Student: The target is a short-chain dehydrogenase from an unclassified Pseudomonas: MDYKTPSTRYIPLSNTCTQLPVVLIDSKAPLKDLHAFADLRFRQATAFLDSLAHMRPGDVDDRDLSAMASQAYALMQEGCDVNQVIERRLAESC

The starting minibinder is: HSKKEKYVVITFEMKLPDGKIEPLKLIFLDEKSAEQMFELIESIAESLKEFGIEILNLKKTIYEN

Backbone model:
């Protein structure tokens, strides 16, 4: 028996701490909307890192620094998750 | 002469203060947005080292479809 594997419309974020995902990416959303969201996340993350880069290291507690870095990465990772959907769709159009 | 779509991929690893190294792959549908992001990341990378954040192997690649 030969049949096509169904496409999954809703793609979970890659970094969840839950057994079931609660935030899903709509892989059928317009490509430009997917790009706009990913771009927003990248801009948010880099703006945050840019703010950090202008602080004095002595003004930031080590525990706060670790939390800030993890948050910036989490924003980047969400953008990257959406980009995987974009990349998949671009490959399919070939 | 055919027109081809272009997209830009920026890749790097981000070393976090706890020592974890996480890969990132950013995709842009226009070259201007990609260039702006690449230059921003470049401009802050050195300062971020003082906070234990390193940007490693930063690359920009242009693809045509």
């Amino acid at each position: 028996m030969d049949y096509k594997t169904p496409s999954t419309r809703y793609i979970p974020l890659s970094n969840t701490c839950t057994q079931l995902p609660v935030v899903l990416i709509d892989s059928k959303a317009p490509l430009k909307d997917l790009h706009a969201f990913a771009d927003l996340r990248f801009r948010q993350a880099t703006a945050f890192l840019d703010s950090l880069a202008h602080m004095r290291p002595g003004d930031v507690d080590d525990r706060d620094l670790s939390a800030m870095a993890s948050q910036a990465y989490a924003l980047m990772q969400e953008g990257c998750d959406v980009n995987q959907v974009i990349e998949r769709r671009l490959a399919e159009s070939c | 002469h055919s027109k081809k779509e272009k997209y830009v991929v920026i890749t790097f690893e981000m070393k976090l203060p706890d020592g974890k190294i996480e890969p990132l792959k950013l995709i842009f549908l226009d070259e201007k947005s990609a260039e702006q992001m690449f230059e921003l990341i470049e401009s802050i990378a050195e300062s971020l080292k003082e906070f234990g954040i390193e940007i490693l192997n930063l690359k920009k690649t242009i693809y045509e479809n």

Tutor: All structures here, and all verdicts on binding, are computed rather than measured.

Student: What does F51->L, in the binder's helix, do?

Tutor: Predicted affinity is lower, so the starting design remains the template, the best design so far, on which each mutant is built. F51 spreads across target L52, M55, R56, P57 and L65, whereas leucine reaches only L52 and P57. Binder M14 and E50 also lose touch with target L49 and P57. This patch seems to need the ring's broad surface.

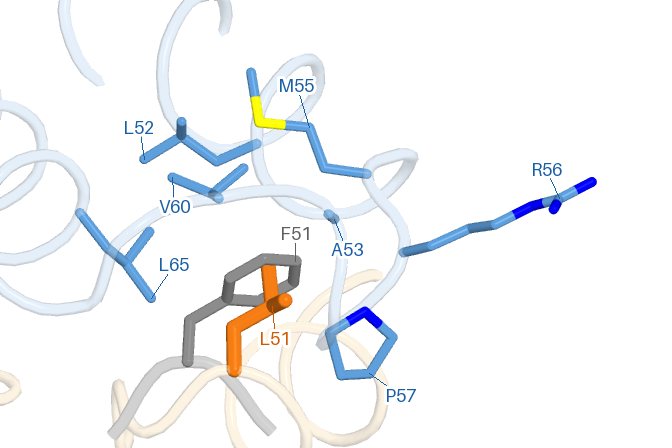
F51->L near target L52, M55, R56, P57 and L65, with the old side chain gray, the new one orange and target residues blue. In every panel, a dashed line is a polar contact in that particular model; only those that persist from model to model count as bonds in the text.

Student: And L40->F, in the same helix?

Tutor: That mutant has far lower predicted affinity. L40 rests against target T46, but with phenylalanine the binder cannot be placed reliably. A rigid, bulky ring may not fit here, though there are no trustworthy new contacts to confirm that.

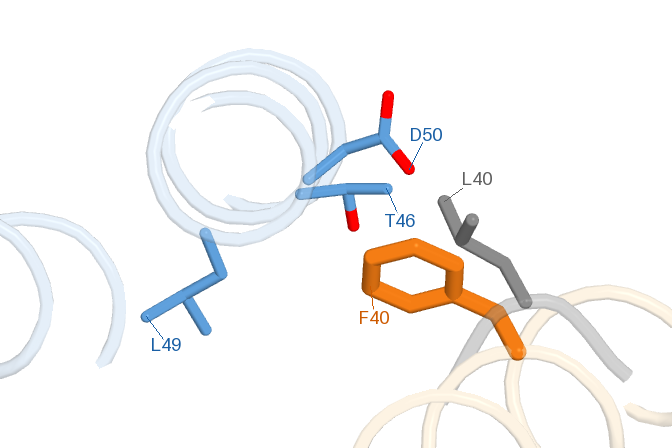
L40->F beside target T46, L49 and D50.

Student: What about L24->Y, on the binder's second strand?

Tutor: Predicted affinity falls. Both side chains touch target Y73, M76 and C80, but contacts shift elsewhere. Binder K25 gains a backbone hydrogen bond to target N83 and binder L29 meets target L31, while binder P17 and I53 both leave target A69. Accommodating the larger, more polar tyrosine may tilt the binder away from that alanine.

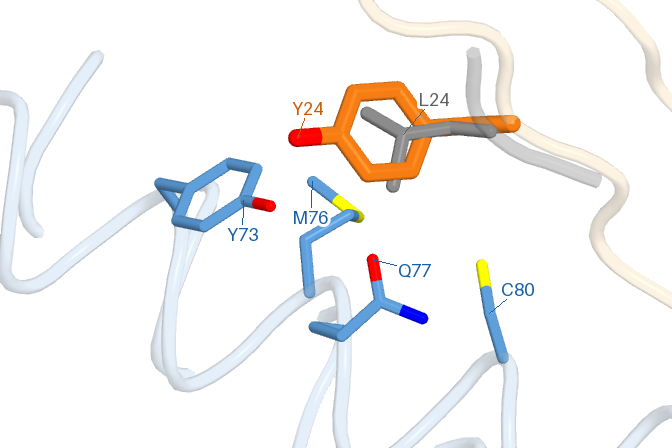
L24->Y among target Y73, M76, Q77 and C80.

Student: How does N65->M fare, at the binder's C-terminus?

Tutor: Predicted affinity is about the same, and the template stays. A hydrogen bond to target S93 gives way to nonpolar contact with target L90, apparently an even trade.

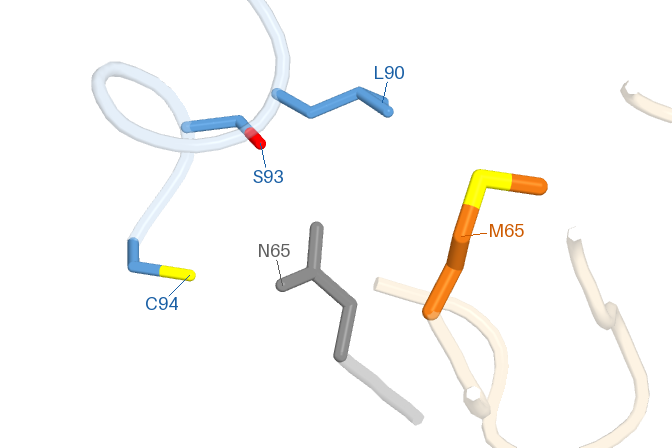
N65->M near target L90, S93 and C94.

Student: And E50->Q, in the binder's helix?

Tutor: It makes little difference to predicted affinity. Glutamine lies against target P57 as glutamate does, which suggests that the negative charge contributes little.

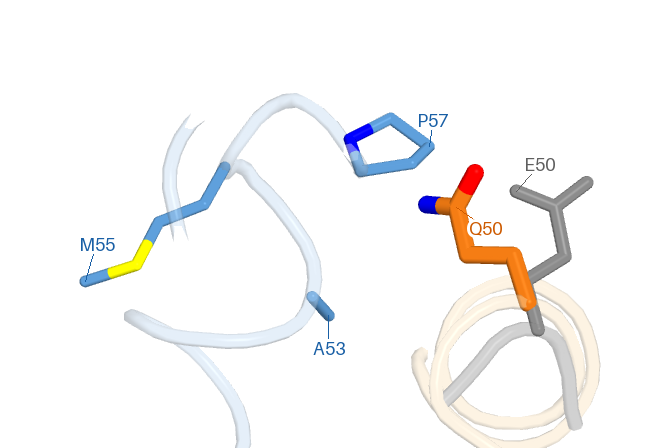
E50->Q beside target A53, M55 and P57.

Student: What happens with M14->Y, on the binder's first strand?

Tutor: Predicted affinity is far higher, and this mutant becomes the template. Methionine touches target L49. Tyrosine instead lies against target A69, Y73 and M76 and makes a hydrogen bond to the backbone of A69. The gain probably comes from pairing a ring that covers nonpolar helix surface with a hydroxyl that anchors it.

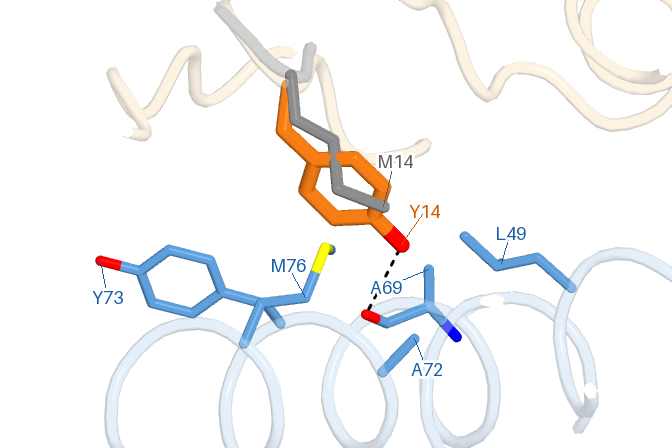
M14->Y among target L49, A69, Y73 and M76.

Student: With Y14 in place, what does M37->F do in the binder's helix?

Tutor: Predicted affinity holds level, so methionine stays. It touches target F42, R43 and T46, and phenylalanine keeps F42 and T46 but gives up R43. Binder L26 picks up target C80, perhaps offsetting the loss.

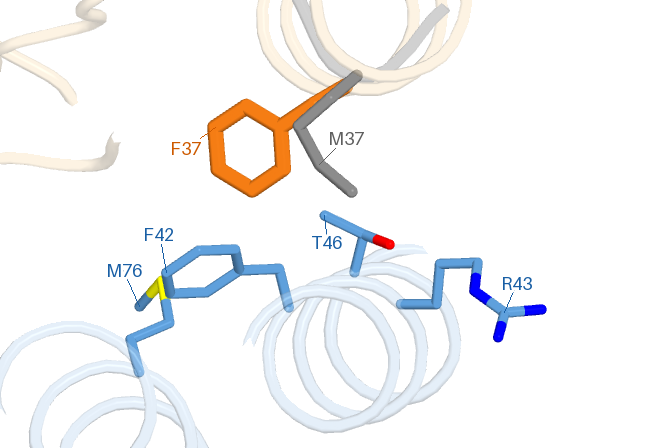
M37->F near target F42, R43 and T46.

Student: And L40->K in the binder?

Tutor: This raises predicted affinity, and K40 joins Y14 in the template. Leucine's contact with target T46 is replaced by a salt bridge to target D50, although binder I44 loses target A53. A slender, flexible lysine can presumably reach the acid from a spot that suits phenylalanine's rigid ring poorly.

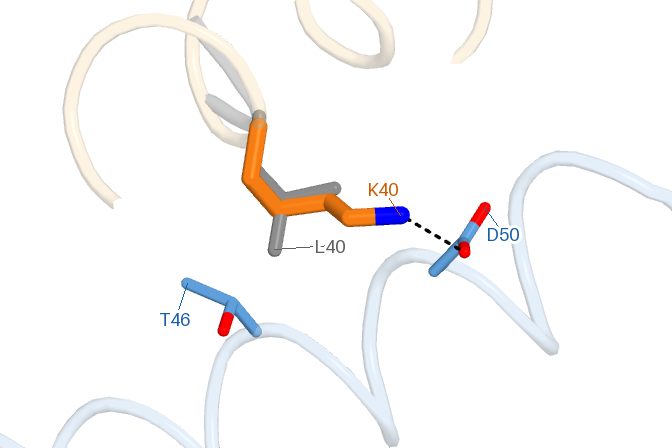
L40->K beside target T46 and D50.

Student: How about L24->I on that template?

Tutor: The result is lower predicted affinity. Isoleucine still meets target Y73, M76 and C80, but binder Y14 loses its packing against target A69, and binder L16 leaves target S70. The backbone hydrogen bond to target N83 moves from binder I27 to K25, and binder E22 gains a hydrogen bond to target Y73. As with tyrosine, a different shape here seems to reseat the surrounding strands.

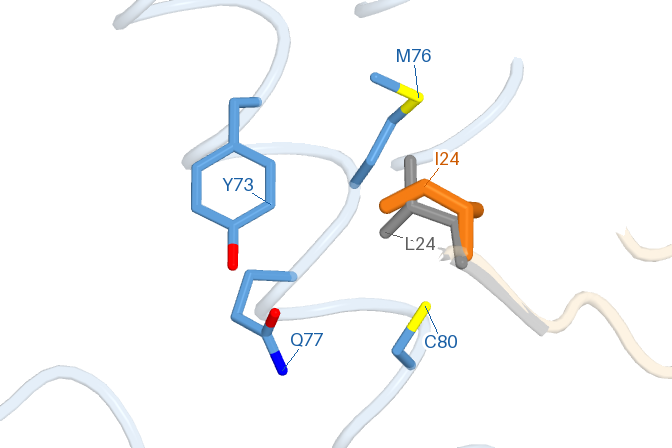
L24->I among target Y73, M76, Q77 and C80.

Student: What does L26->V do, further along that strand?

Tutor: Predicted affinity drops sharply. Valine touches target F42 just as leucine does, yet binder F28 loses F42 and binder L29 loses its backbone hydrogen bond to target H35. Binder I44 regains target A53, evidently without compensating. The shorter side chain, branched close to the backbone, may unsettle the strand's end and the following loop.

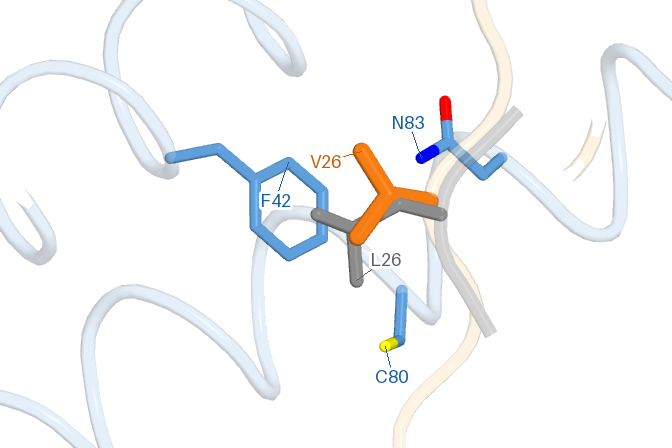
L26->V near target F42, C80 and N83.

Student: And I53->L, in the loop after the binder's helix?

Tutor: This mutant is lower in predicted affinity. Either isomer touches target A69, but binder L16 loses target S70. Moving the branch point may nudge that neighbor, though so small a difference explains the result only partly.

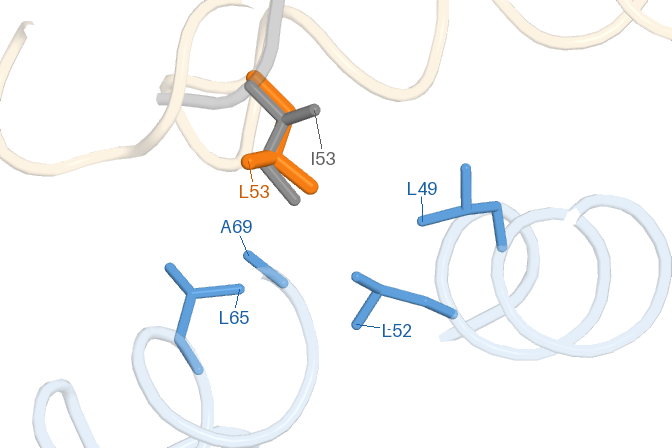
I53->L near target L49, L52, L65 and A69.

Student: What about P17->D, in another binder loop?

Tutor: Predicted affinity goes down. In the template, proline sits against target L65 and A69. Aspartate touches target S66 instead, and binder L16 again loses target S70. Proline likely supplies both a nonpolar surface and a stiff turn, and aspartate offers neither.

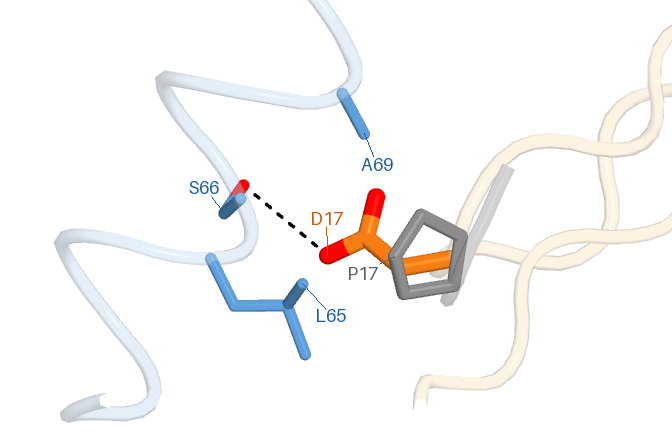
P17->D beside target L65, S66 and A69.

Student: And next door in the binder, L16->F?

Tutor: There is no appreciable change in predicted affinity, so leucine stays. The ring keeps leucine's contacts with target A69 and S70 and adds Y73. There appears to be room for it, but an added contact need not bring a benefit.

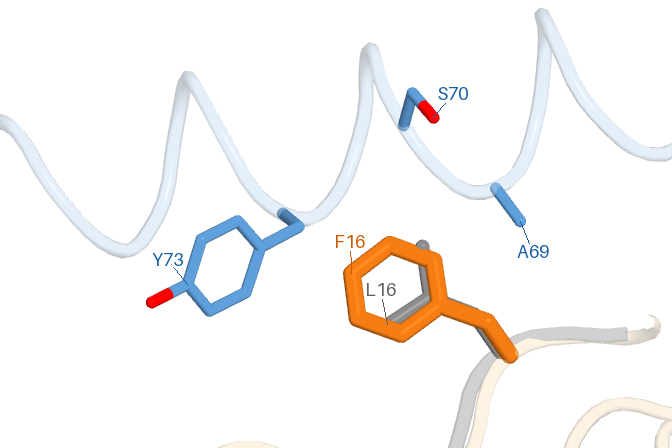
L16->F against target A69, S70 and Y73.

Student: What does S47->G do to the binder's helix contacts?

Tutor: Predicted affinity is essentially unchanged. Serine rests on target A53, which glycine only grazes. Meanwhile binder I44 gains target T46 and binder L48 gains target L52, so neighbors may make up the difference. The template keeps serine.

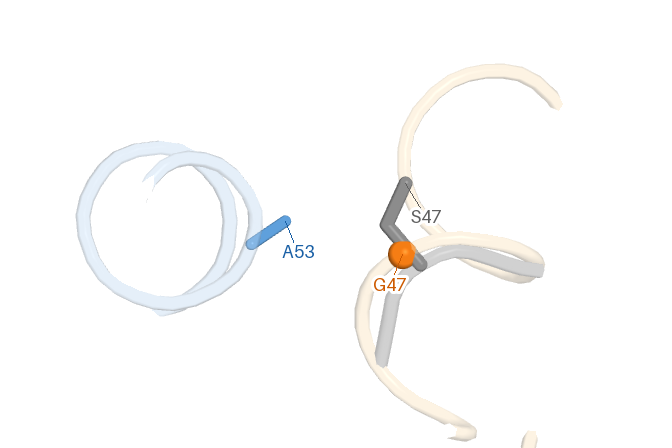
S47->G opposite target A53.

Student: How does M37->F fare now that the template carries K40?

Tutor: Once more, predicted affinity is level and the change is not kept. The ring again holds target F42 and T46 and drops R43. Binder F12, L26 and L29 gain target M76, C80 and I86 respectively, with no evident net advantage.

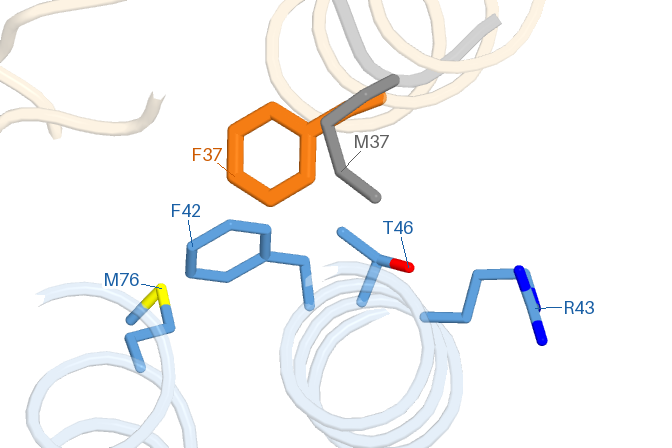
M37->F near target F42, R43, T46 and M76.

Student: What about E50->N in the binder?

Tutor: Predicted affinity hardly moves. The shorter asparagine all but loses glutamate's contact with target P57, which suggests that contact is dispensable.

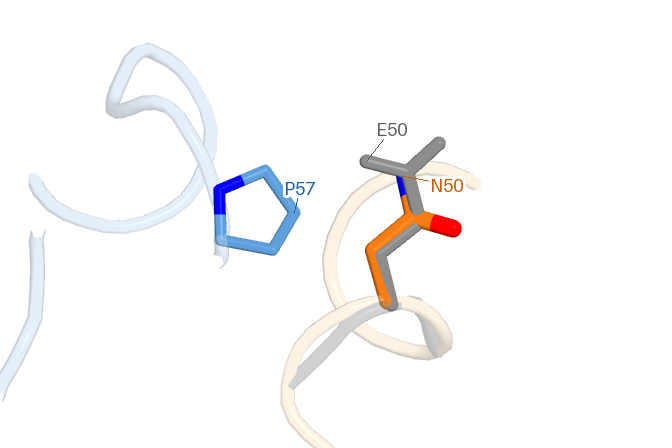
E50->N beside target P57.

Student: And E50->S?

Tutor: It matches the template closely in predicted affinity. Serine also only brushes target P57, so side-chain length seems to matter little here.

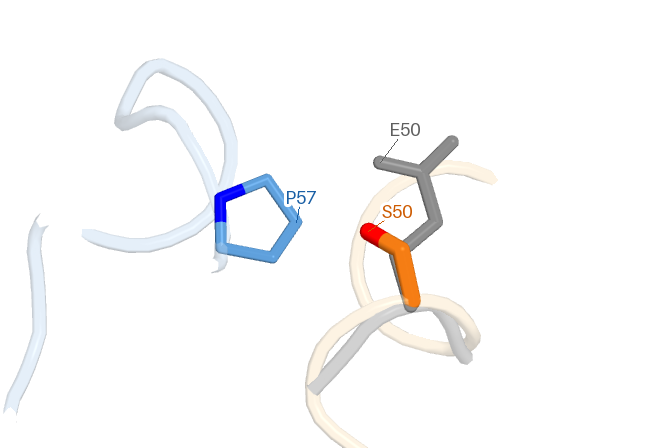
E50->S beside target P57.

Student: What does reversing the charge with E50->K do?

Tutor: Predicted affinity stays about where it is, and E50 remains. Lysine keeps the contact with target P57 and adds hydrogen bonds to the backbones of target A53 and M55. Those bonds may only repay the cost of displacing water and restraining a flexible chain.

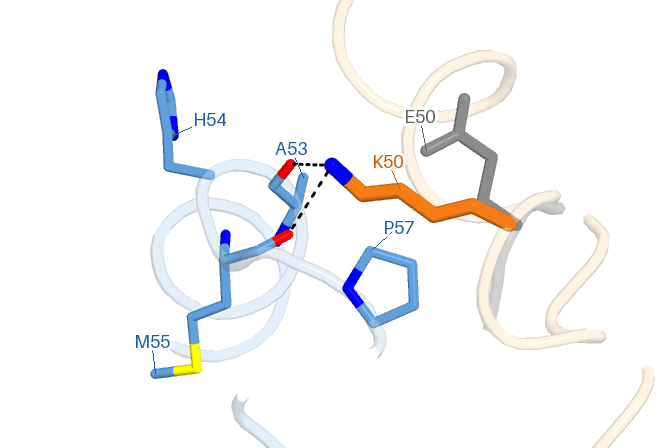
E50->K near target A53, M55 and P57.

Student: Which design is best overall?

Tutor: The one carrying M14->Y and L40->K, whose predicted affinity is far higher than the starting design's and whose interface is modelled with confidence: HSKKEKYVVITFEYKLPDGKIEPLKLIFLDEKSAEQMFEKIESIAESLKEFGIEILNLKKTIYEN

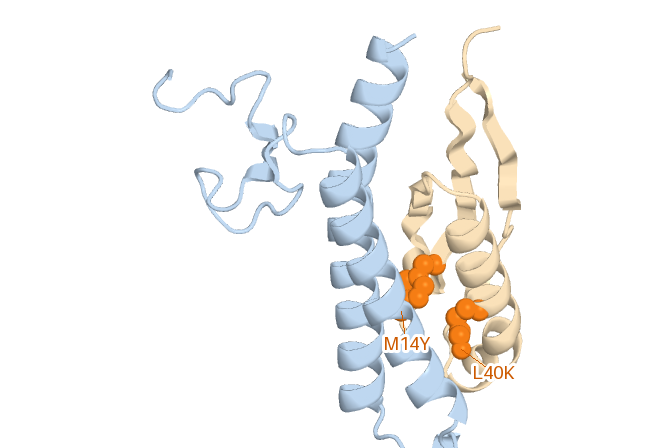
The final complex, with the target pale blue, the binder pale orange and the changed side chains Y14 and K40 as orange spheres.

Student: So what does this target want from a binder?

Tutor: The predictions favor a closely fitted nonpolar face against the target's helices, with a few polar anchors. Binder position 14 does well with tyrosine, covering target A69, Y73 and M76 and bonding to the A69 backbone. Position 40 favors a flexible, positive side chain that reaches target D50, and position 51 a broad aromatic ring for the patch around target L52, P57 and L65.

They also favor keeping binder L24 against target Y73, M76 and C80, binder L26 against target F42, and binder P17 and I53 against target A69. In the final model, binder K25 pairs with target E87, and binder I27 and L29 make backbone hydrogen bonds to target N83 and H35, though no mutant changes those binder residues. Binder positions 16, 37, 47, 50 and 65 tolerate the changes tried.

The predictions argue most strongly against phenylalanine at binder position 40 and valine at 26. They also disfavor shrinking 51 to leucine, putting aspartate at 17, and reshaping 24 or 53, where even swapping leucine and isoleucine lowers predicted affinity.